Shaping a nanobody against an ADP-ribosyltransferase exoenzyme

The target, an ADP-ribosyltransferase exoenzyme from Methanimicrococcus blatticola, possibly one domain of it: MIDSAIEKSHVNVEQNIYRAVQDDDWLLEKYVGGIFCEKAFGSYSLKIENAMSYINPENPIIFRRLLNKNTKALYLDKSEYEILLPRNIENEIITIETVKILDYKTKMYTIEDKRVKK

The starting nanobody, 113 residues long: QVQLQESGGGLVQPGGSLRLSCAASGTDLSIYLVGWYRQAPGKERELVASIETDGLPIYAESVEGRFTISRDNVKNTLYLQMNSLKPEDTAMYYCRDFRHNSWGQGTQVTVSS

Backbone model:
């Protein structure tokens, strides 16, 4: 059911979306060009501040996703600040940076769906 | 075709200031992720600052409080105001459009007594 809804929806404009992750120990290739799969549905926020509310303050980590027009995704609820991505997205790591976001020294991975890169 | 042209670099003493500009064509800086990177001799390129699509600026820890990123959507131009410059800020500074994976030619900043 959710899979079918996502396949019938898409992003209309290019934009970035953000997700806090609790740790990055599960990433096998923690380097630029590294590949990993997000097997579950990914819940991302259109606002980085919203994603930051879910960080692990002892290990702040953000995925910043470059989202292309026509990406299959489902906007959640009327607020339109949350977006659900399909399962089994294979990602490439574009950058890994340590930045200060709000008051947190945060590890930020910039990622892109490998299929859309070219 | 995306084209990015940096300018405003130069030689400055520690504690000085510079303002970098990046004029863009073939992209729209008001909606695409854009940022400044730098590369010191013998080091990898590193993020200095970016403006997120929601307008929030993000800075590397090493420049926070000293550098200010901004953009002029009418001129389609990205700026980096660099204050309180230190010798470790010496690098080639590049403008980048992440979506199109496009880089400018760079502008040299040298901070030396």
């Amino acid at each position: 059911m959710i899979d079918s809804a996502i396949e019938k929806s898409h992003v209309n404009v290019e934009q970035n979306i953000y997700r806090a992750v609790q740790d990055d120990d599960w990433l096998l290739e923690k380097y630029v060009g590294g590949i990993f799969c997000e097997k579950a549905f990914g819940s991302y926020s259109l606002k980085i501040e919203n994603a930051m509310s879910y960080i692990n303050p002892e290990n702040p980590i953000i995925f910043r996703r470059l989202l292309n027009k026509n990406t299959k995704a489902l906007y959640l609820d009327k607020s339109e600040y949350e977006i659900l991505l399909p399962r089994n997205i294979e990602n490439e790591i574009i950058t890994i940076e340590t930045v200060k976001i709000l008051d947190y020294k945060t590890k930020m991975y910039t990622i892109e769906d490998k299929r859309v890169k070219k | 075709q995306v084209q990015l042209q940096e300018s405003g670099g130069g030689l400055v003493q520690p504690g000085g200031s510079l303002r970098l500009s990046c004029a863009a064509s073939g992209t729209d800086l008001s909606i695409y992720l854009v940022g400044w990177y730098r590369q010191a001799p013998g080091k990898e390129r590193e993020l200095v600052a970016s403006i997120e699509t929601d307008g929030l600026p993000i800075y590397a820890e090493s420049v926070e409080g000293r550098f200010t990123i901004s953009r002029d959507n009418v001129k389609n131009t990205l700026y980096l105001q660099m204050n309180s410059l230190k010798p470790e800020d010496t690098a080639m500074y590049y403008c980048r459009d992440f979506r199109h994976n496009s880089w400018g030619q760079g502008t040299q900043v040298t901070v030396s007594s």

The site is mostly strand, taking in the target's Gln15, Asn16, Tyr18, Arg64 to Leu66, and much of Ile94 to Glu112. Ile48 and Glu49 lie in a helix, and Glu14, Asn68 and Lys118 in loops. Both chains are numbered sequentially, with no antibody numbering scheme.

None of these nanobodies has been made or assayed, so every structure and outcome is a prediction. Each round applies replacements to the reference, the best design so far. At first this is the starting nanobody, which the model cannot place reliably on the target.

1. What does R96T do in CDR3? Predicted affinity stays about level, and the reference is unchanged. Neither the long, positive arginine nor the small threonine gives a dependable pose, so there are no contacts to interpret.

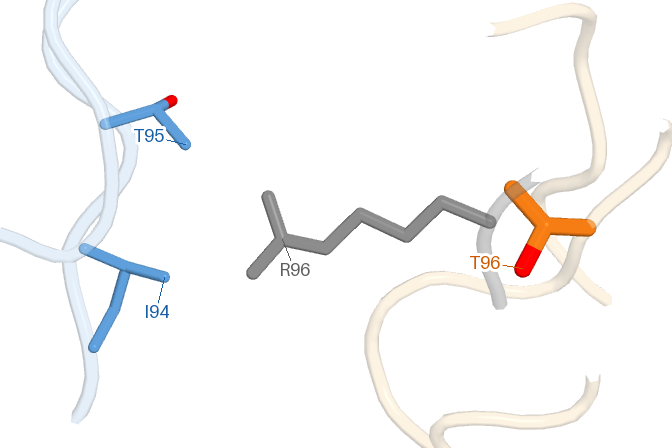
R96T near the target's Ile94 and Thr95, with the old side chain in gray, the new one in orange and target residues in blue. Throughout, dashed lines are the polar contacts of just the one model drawn; the discussion ignores those that don't recur across predictions.

2. How does E52D fare in CDR2? The nanobody is less likely to bind, by the model, and the replacement is dropped. Aspartate keeps the charge with a shorter reach, but with both poses uncertain, no particular contact can be blamed.

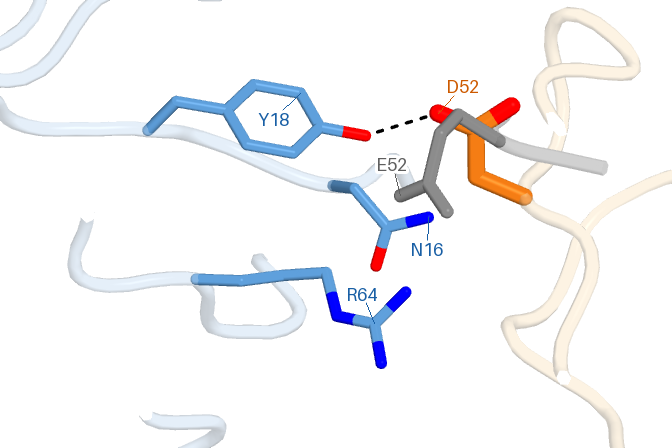
E52D with the target's Asn16, Tyr18 and Arg64.

3. What comes of pairing I31L in CDR1 with R99Y in CDR3? Predicted affinity is lower, and neither is kept. The placement remains unreliable, and the effects of the two replacements cannot be separated.

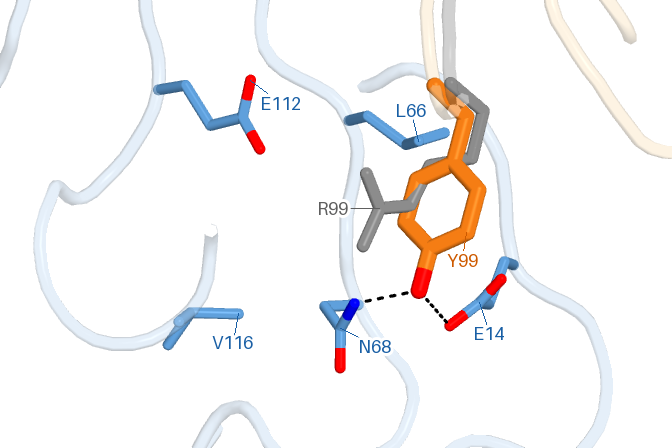
R99Y with the target's Glu14, Leu66 and Asn68.

4. What happens with E52Y? The model again finds binding less likely, so the binder keeps Glu52. An aromatic ring takes the place of an acid, but no trustworthy pose shows why that matters.

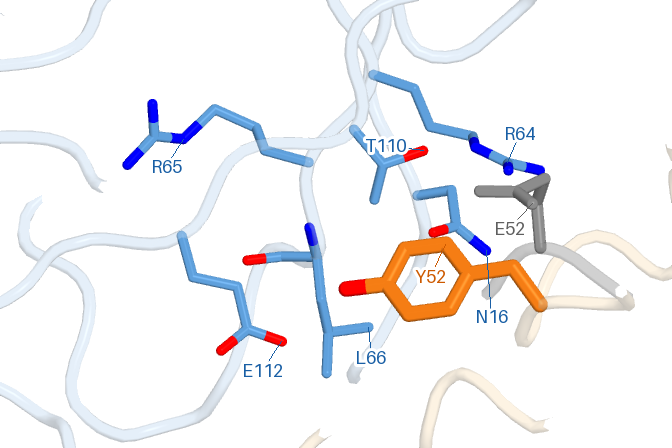
E52Y near the target's Asn16, Arg64 and Leu66, with the old binder laid onto the new pose.

5. And R99T, in CDR3? Predicted affinity is lower, and the reference stands. Threonine gives up both length and charge, though the unsettled placement leaves the cause open.

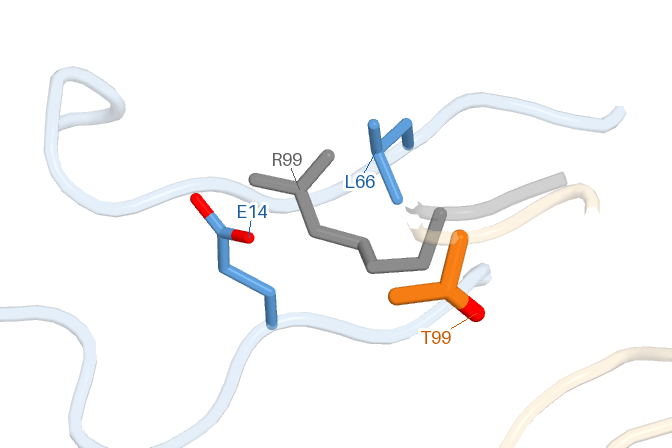
R99T near the target's Glu14 and Leu66, with the old binder laid onto the new pose.

6. What about F98V, next door? The modelled interface improves, and this design becomes the reference. A credible pose now appears, with the binder's Val98 just grazing the target's Leu66, Ile94, Thr95 and Thr110. Such light contact suggests that the gain comes from removing a bulky ring, which may let the loop settle against the strands.

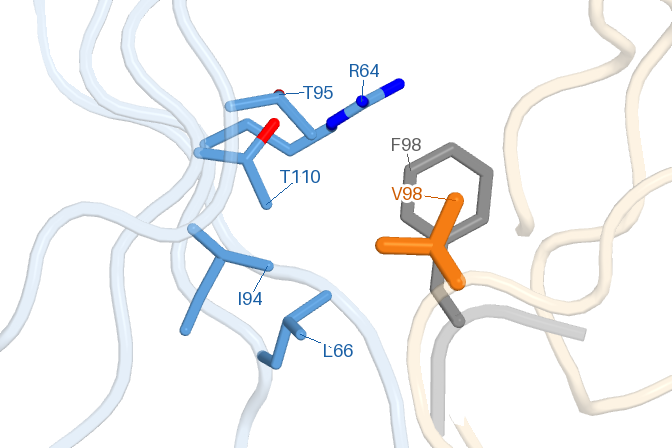
F98V with the target's Leu66, Ile94, Thr95 and Thr110.

7. What is the effect of Y59K in CDR2? Predicted affinity hardly moves, and the binder keeps Tyr59. Both residues form a backbone-to-backbone hydrogen bond with the target's Lys100, a link that needs no particular side chain.

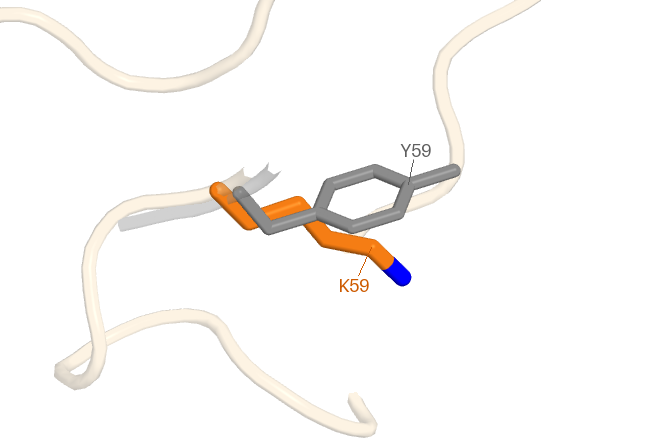
Y59K, with no target residue close enough to be drawn.

8. How do L33I in CDR1 and R96A in CDR3 work together? The design is about as likely to bind as before, by the model, and is set aside. The binder's Leu33 rests against the target's Arg64, whereas Ile33 only brushes Asn16. Alanine loses Arg96's faint contact with the target's Thr95. Elsewhere, the binder's His100 gains a hydrogen bond to the target's Glu14 while its Tyr37 loses one to Glu97, so the changes may offset each other.

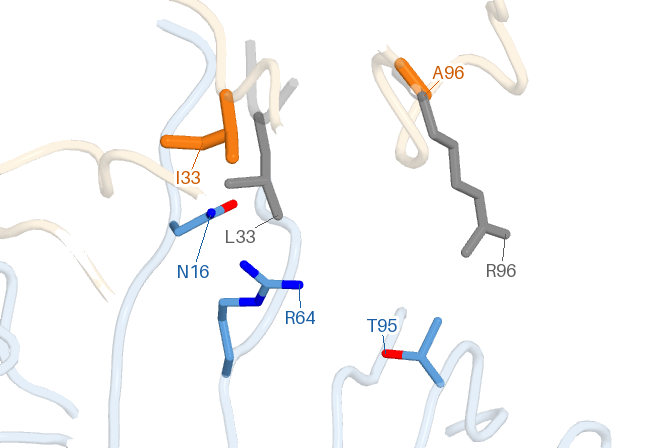
L33I and R96A with the target's Asn16, Arg64 and Thr95.

9. What does R99Y do alone, with Val98 in place? Predicted affinity is higher, giving a new reference. The binder's Arg99 lies against the target's Glu14 and Leu66 and hydrogen-bonds to Asn68 and the backbones of Gln15 and Leu67. Tyrosine instead packs against Asn16, Arg65, Leu66, Ile94 and Thr110, with hydrogen bonds to Asn16 and the Leu66 backbone. The binder's Tyr32 also shifts its packing from Glu14 to Leu66. A ring with a polar tip seems to suit this partly hydrophobic surface. Round 3 differs in having Phe98 and Leu31, so context probably matters.

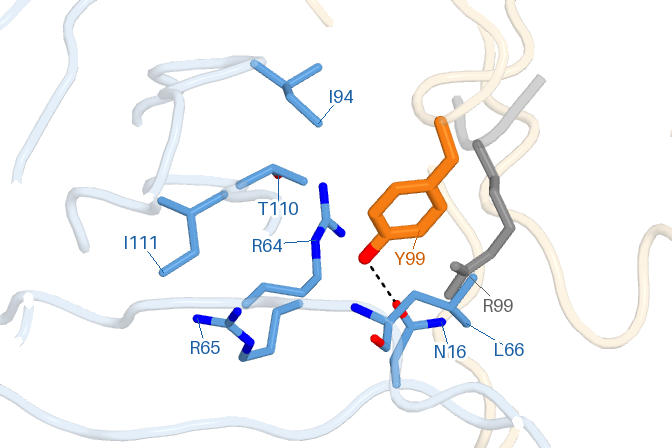
R99Y with the target's Asn16, Arg65, Leu66, Ile94 and Thr110.

10. Where does I31L lead on this background? The modelled interface is about as good as before, so the binder retains Ile31. Both residues touch the target's Glu14 and hydrogen-bond to Asn16 through their backbone. Leucine also reaches Gln15 and Leu66, without a clear benefit.

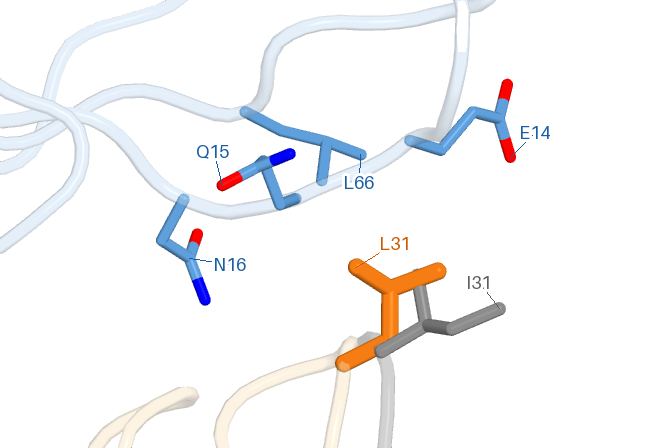
I31L with the target's Glu14, Gln15, Asn16 and Leu66.

11. What follows from L33N together with Y99D? The modelled interface deteriorates sharply, and both are discarded. The binder's Asn33 hydrogen-bonds to the target's Asn16 but loses leucine's packing against Asn16 and Arg64. Asp99 keeps only a glancing contact with Leu66 in place of tyrosine's broad coverage. Small polar groups probably leave this surface poorly covered, though the loss cannot be apportioned between them.

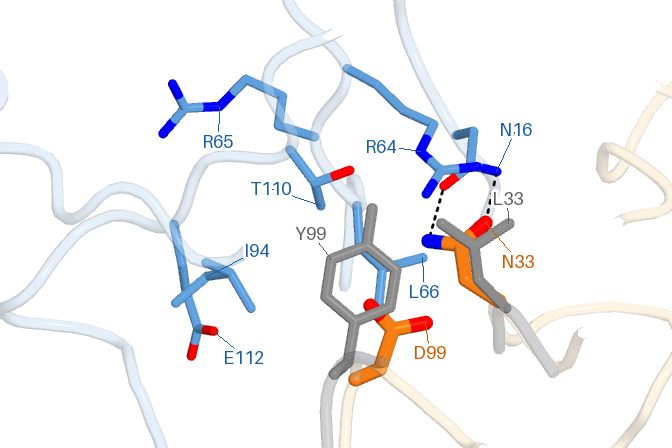
L33N and Y99D with the target's Asn16, Arg64, Leu66 and Ile94.

12. What does D54N change in CDR2? Predicted affinity is essentially the same, and the reference stays. The binder's Asp54 sits near the like-charged Glu49 of the target, and asparagine turns that encounter into a hydrogen bond. However, the binder's Thr53 loses its bond to the target's Asn16 backbone, which may cancel the advantage.

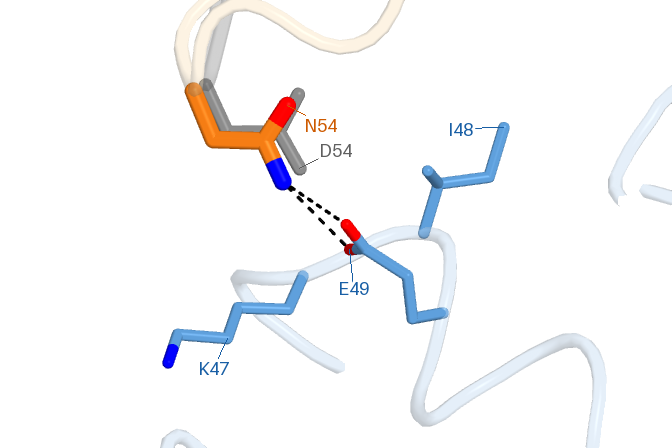
D54N with the target's Lys47, Ile48 and Glu49.

13. How does CDR2 respond to T53I with D54Y? By the model, the nanobody is far less likely to bind, and the pair is rejected. In the reference, the binder's Thr53 packs against the target's Gln15 and hydrogen-bonds to Asn16 and its backbone. Isoleucine lacks the hydroxyl, and tyrosine puts a large ring where Asp54 neighbors the target's Glu49. Either could be responsible, and the model can no longer place the binder with confidence.

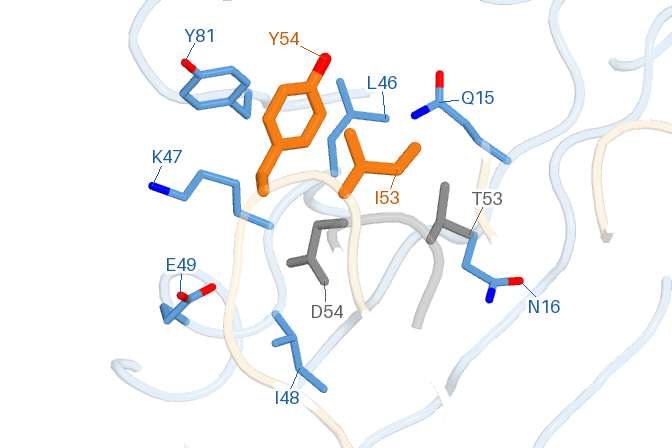
T53I and D54Y with the target's Gln15, Asn16, Ile48 and Glu49.

14. What about L33W in CDR1 with L56V in CDR2? The modelled interface improves, and both enter the reference. The binder's Trp33 keeps leucine's contacts with the target's Asn16 and Arg64, extends over Arg65, Leu66 and Thr110, and hydrogen-bonds to Asn16. Val56 retains the target's Ile48 and adds Leu102. The binder's Tyr99 trades its bond to Asn16 for one to Asn68, apparently yielding ground to tryptophan. Wider packing plausibly explains the gain, but neither replacement is isolated.

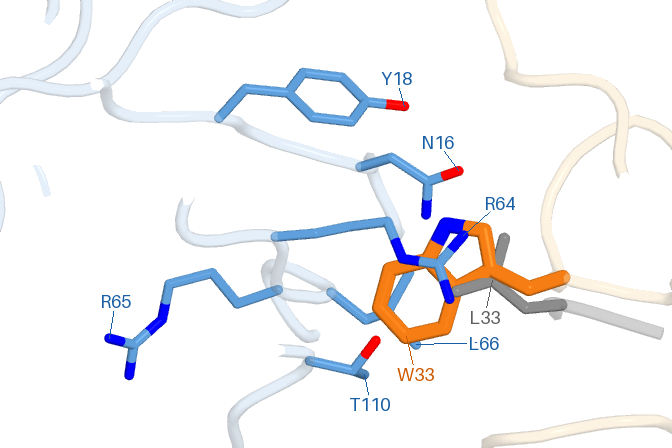
L33W with the target's Asn16, Arg64, Arg65, Leu66 and Thr110.

15. What does Y99V do now? Predicted affinity is lower, so tyrosine stays. Here the binder's Tyr99 packs against the target's Leu66 and Lys118, hydrogen-bonding to Asn68 and, through its backbone, to Lys118. Valine retains only Leu66, and the binder's Trp33 loses its bond to Asn16. Hydrophobic character alone seems insufficient without tyrosine's reach and hydroxyl.

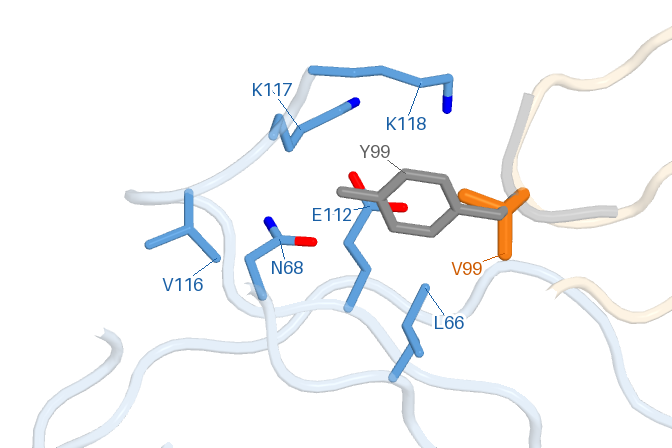
Y99V with the target's Leu66, Asn68 and Lys118.

16. How does W33D turn out? Binding becomes much less likely in the model, and tryptophan is retained. Aspartate makes no lasting contact with the surface the ring covers, despite the target's Arg64 and Arg65. The binder's Ile31 and Tyr99 also lose their hydrogen bonds to the target's Asn16 and Asn68, respectively. This position appears to need nonpolar surface more than a complementary charge.

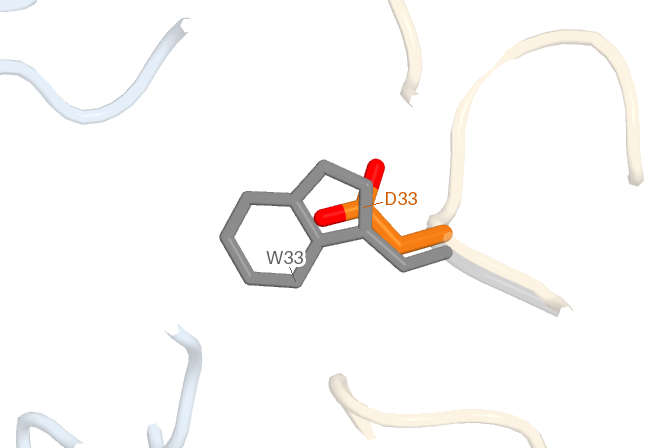
W33D, with the old binder laid onto the new pose and no target residue close enough to be drawn.

17. What does I31L do with Trp33 and Val56 present? Predicted affinity is higher, and leucine joins the reference. The binder's Ile31 now offers only its backbone hydrogen bond to the target's Asn16. Leucine preserves that and packs against Glu14, Gln15 and Leu66. In round 10 isoleucine already touches Glu14, so leucine may have more to add here.

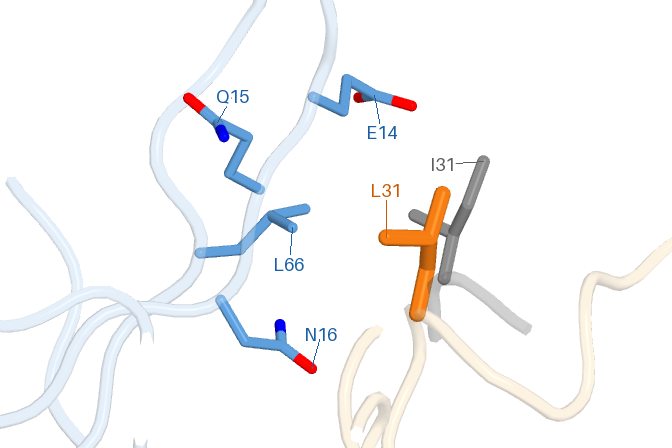
I31L with the target's Glu14, Gln15, Asn16 and Leu66.

18. What is the result of Y59S? The modelled interface is much the same, and the reference holds. Serine, like tyrosine and lysine, maintains the backbone pairing with the target's Lys100, again suggesting that this side chain matters little.

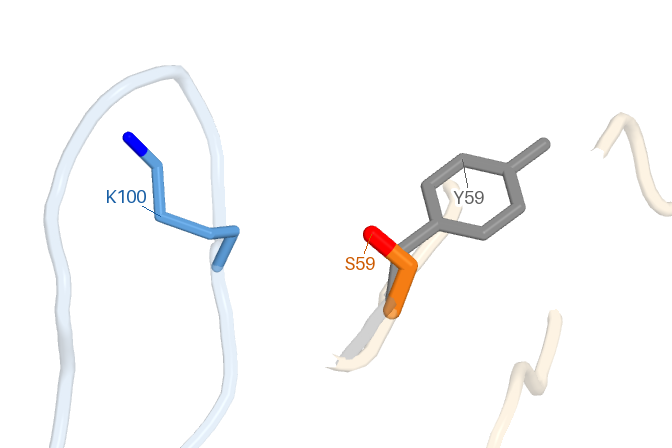
Y59S with the target's Lys100.

The best design overall comes from round 17 and carries I31L, L33W, L56V, F98V and R99Y. By the model, it is far more likely to bind than the start, and its interface is confidently predicted.

Its sequence: QVQLQESGGGLVQPGGSLRLSCAASGTDLSLYWVGWYRQAPGKERELVASIETDGVPIYAESVEGRFTISRDNVKNTLYLQMNSLKPEDTAMYYCRDVYHNSWGQGTQVTVSS

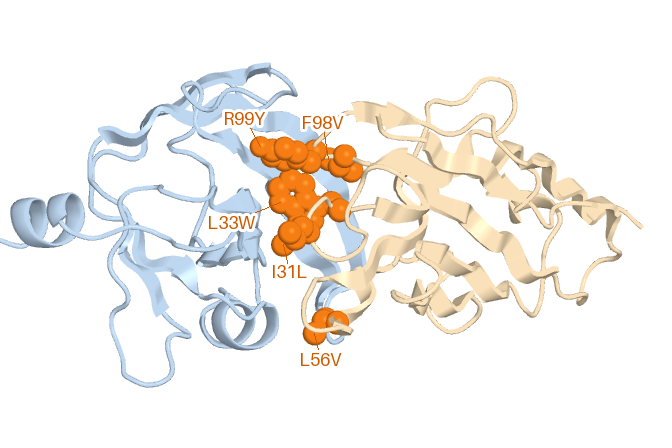
The final complex, with the target in pale blue, the binder in pale orange and the side chains that differ from the start as orange spheres.

What, then, does this target want? The predictions favor broad coverage of its Asn16 and Arg64 to Leu66. That comes from the binder's large ring at 33, tyrosine at 99 reaching the target's Asn68 and Lys118, and, in this setting, leucine at 31. The binder's Tyr32 assists at the target's Glu14 and Leu66, and compact valine is favored over phenylalanine at 98.

In CDR2, the predictions favor keeping Glu52, which forms a salt bridge with the target's Arg64 and hydrogen-bonds to Tyr18, and Thr53, which bonds to Asn16. The binder's Val56 and Ile58 supply hydrophobic packing, the first against the target's Ile48 and Leu102, the second against Val99, Ile101 and Met108. Position 59 contributes through its backbone and tolerates varied side chains, while 54 accepts aspartate or asparagine. The framework adds contacts whose importance is untested: Tyr37 and Leu47 meet the target's Glu97, and Glu61 and Glu64 form salt bridges with its Lys105 and Lys100, respectively.

The predictions argue against small polar or acidic residues at the binder's 33, short side chains at 99, and isoleucine at 53 combined with tyrosine at 54. They also favor revisiting a replacement once its neighbors change, as positions 31 and 99 both show.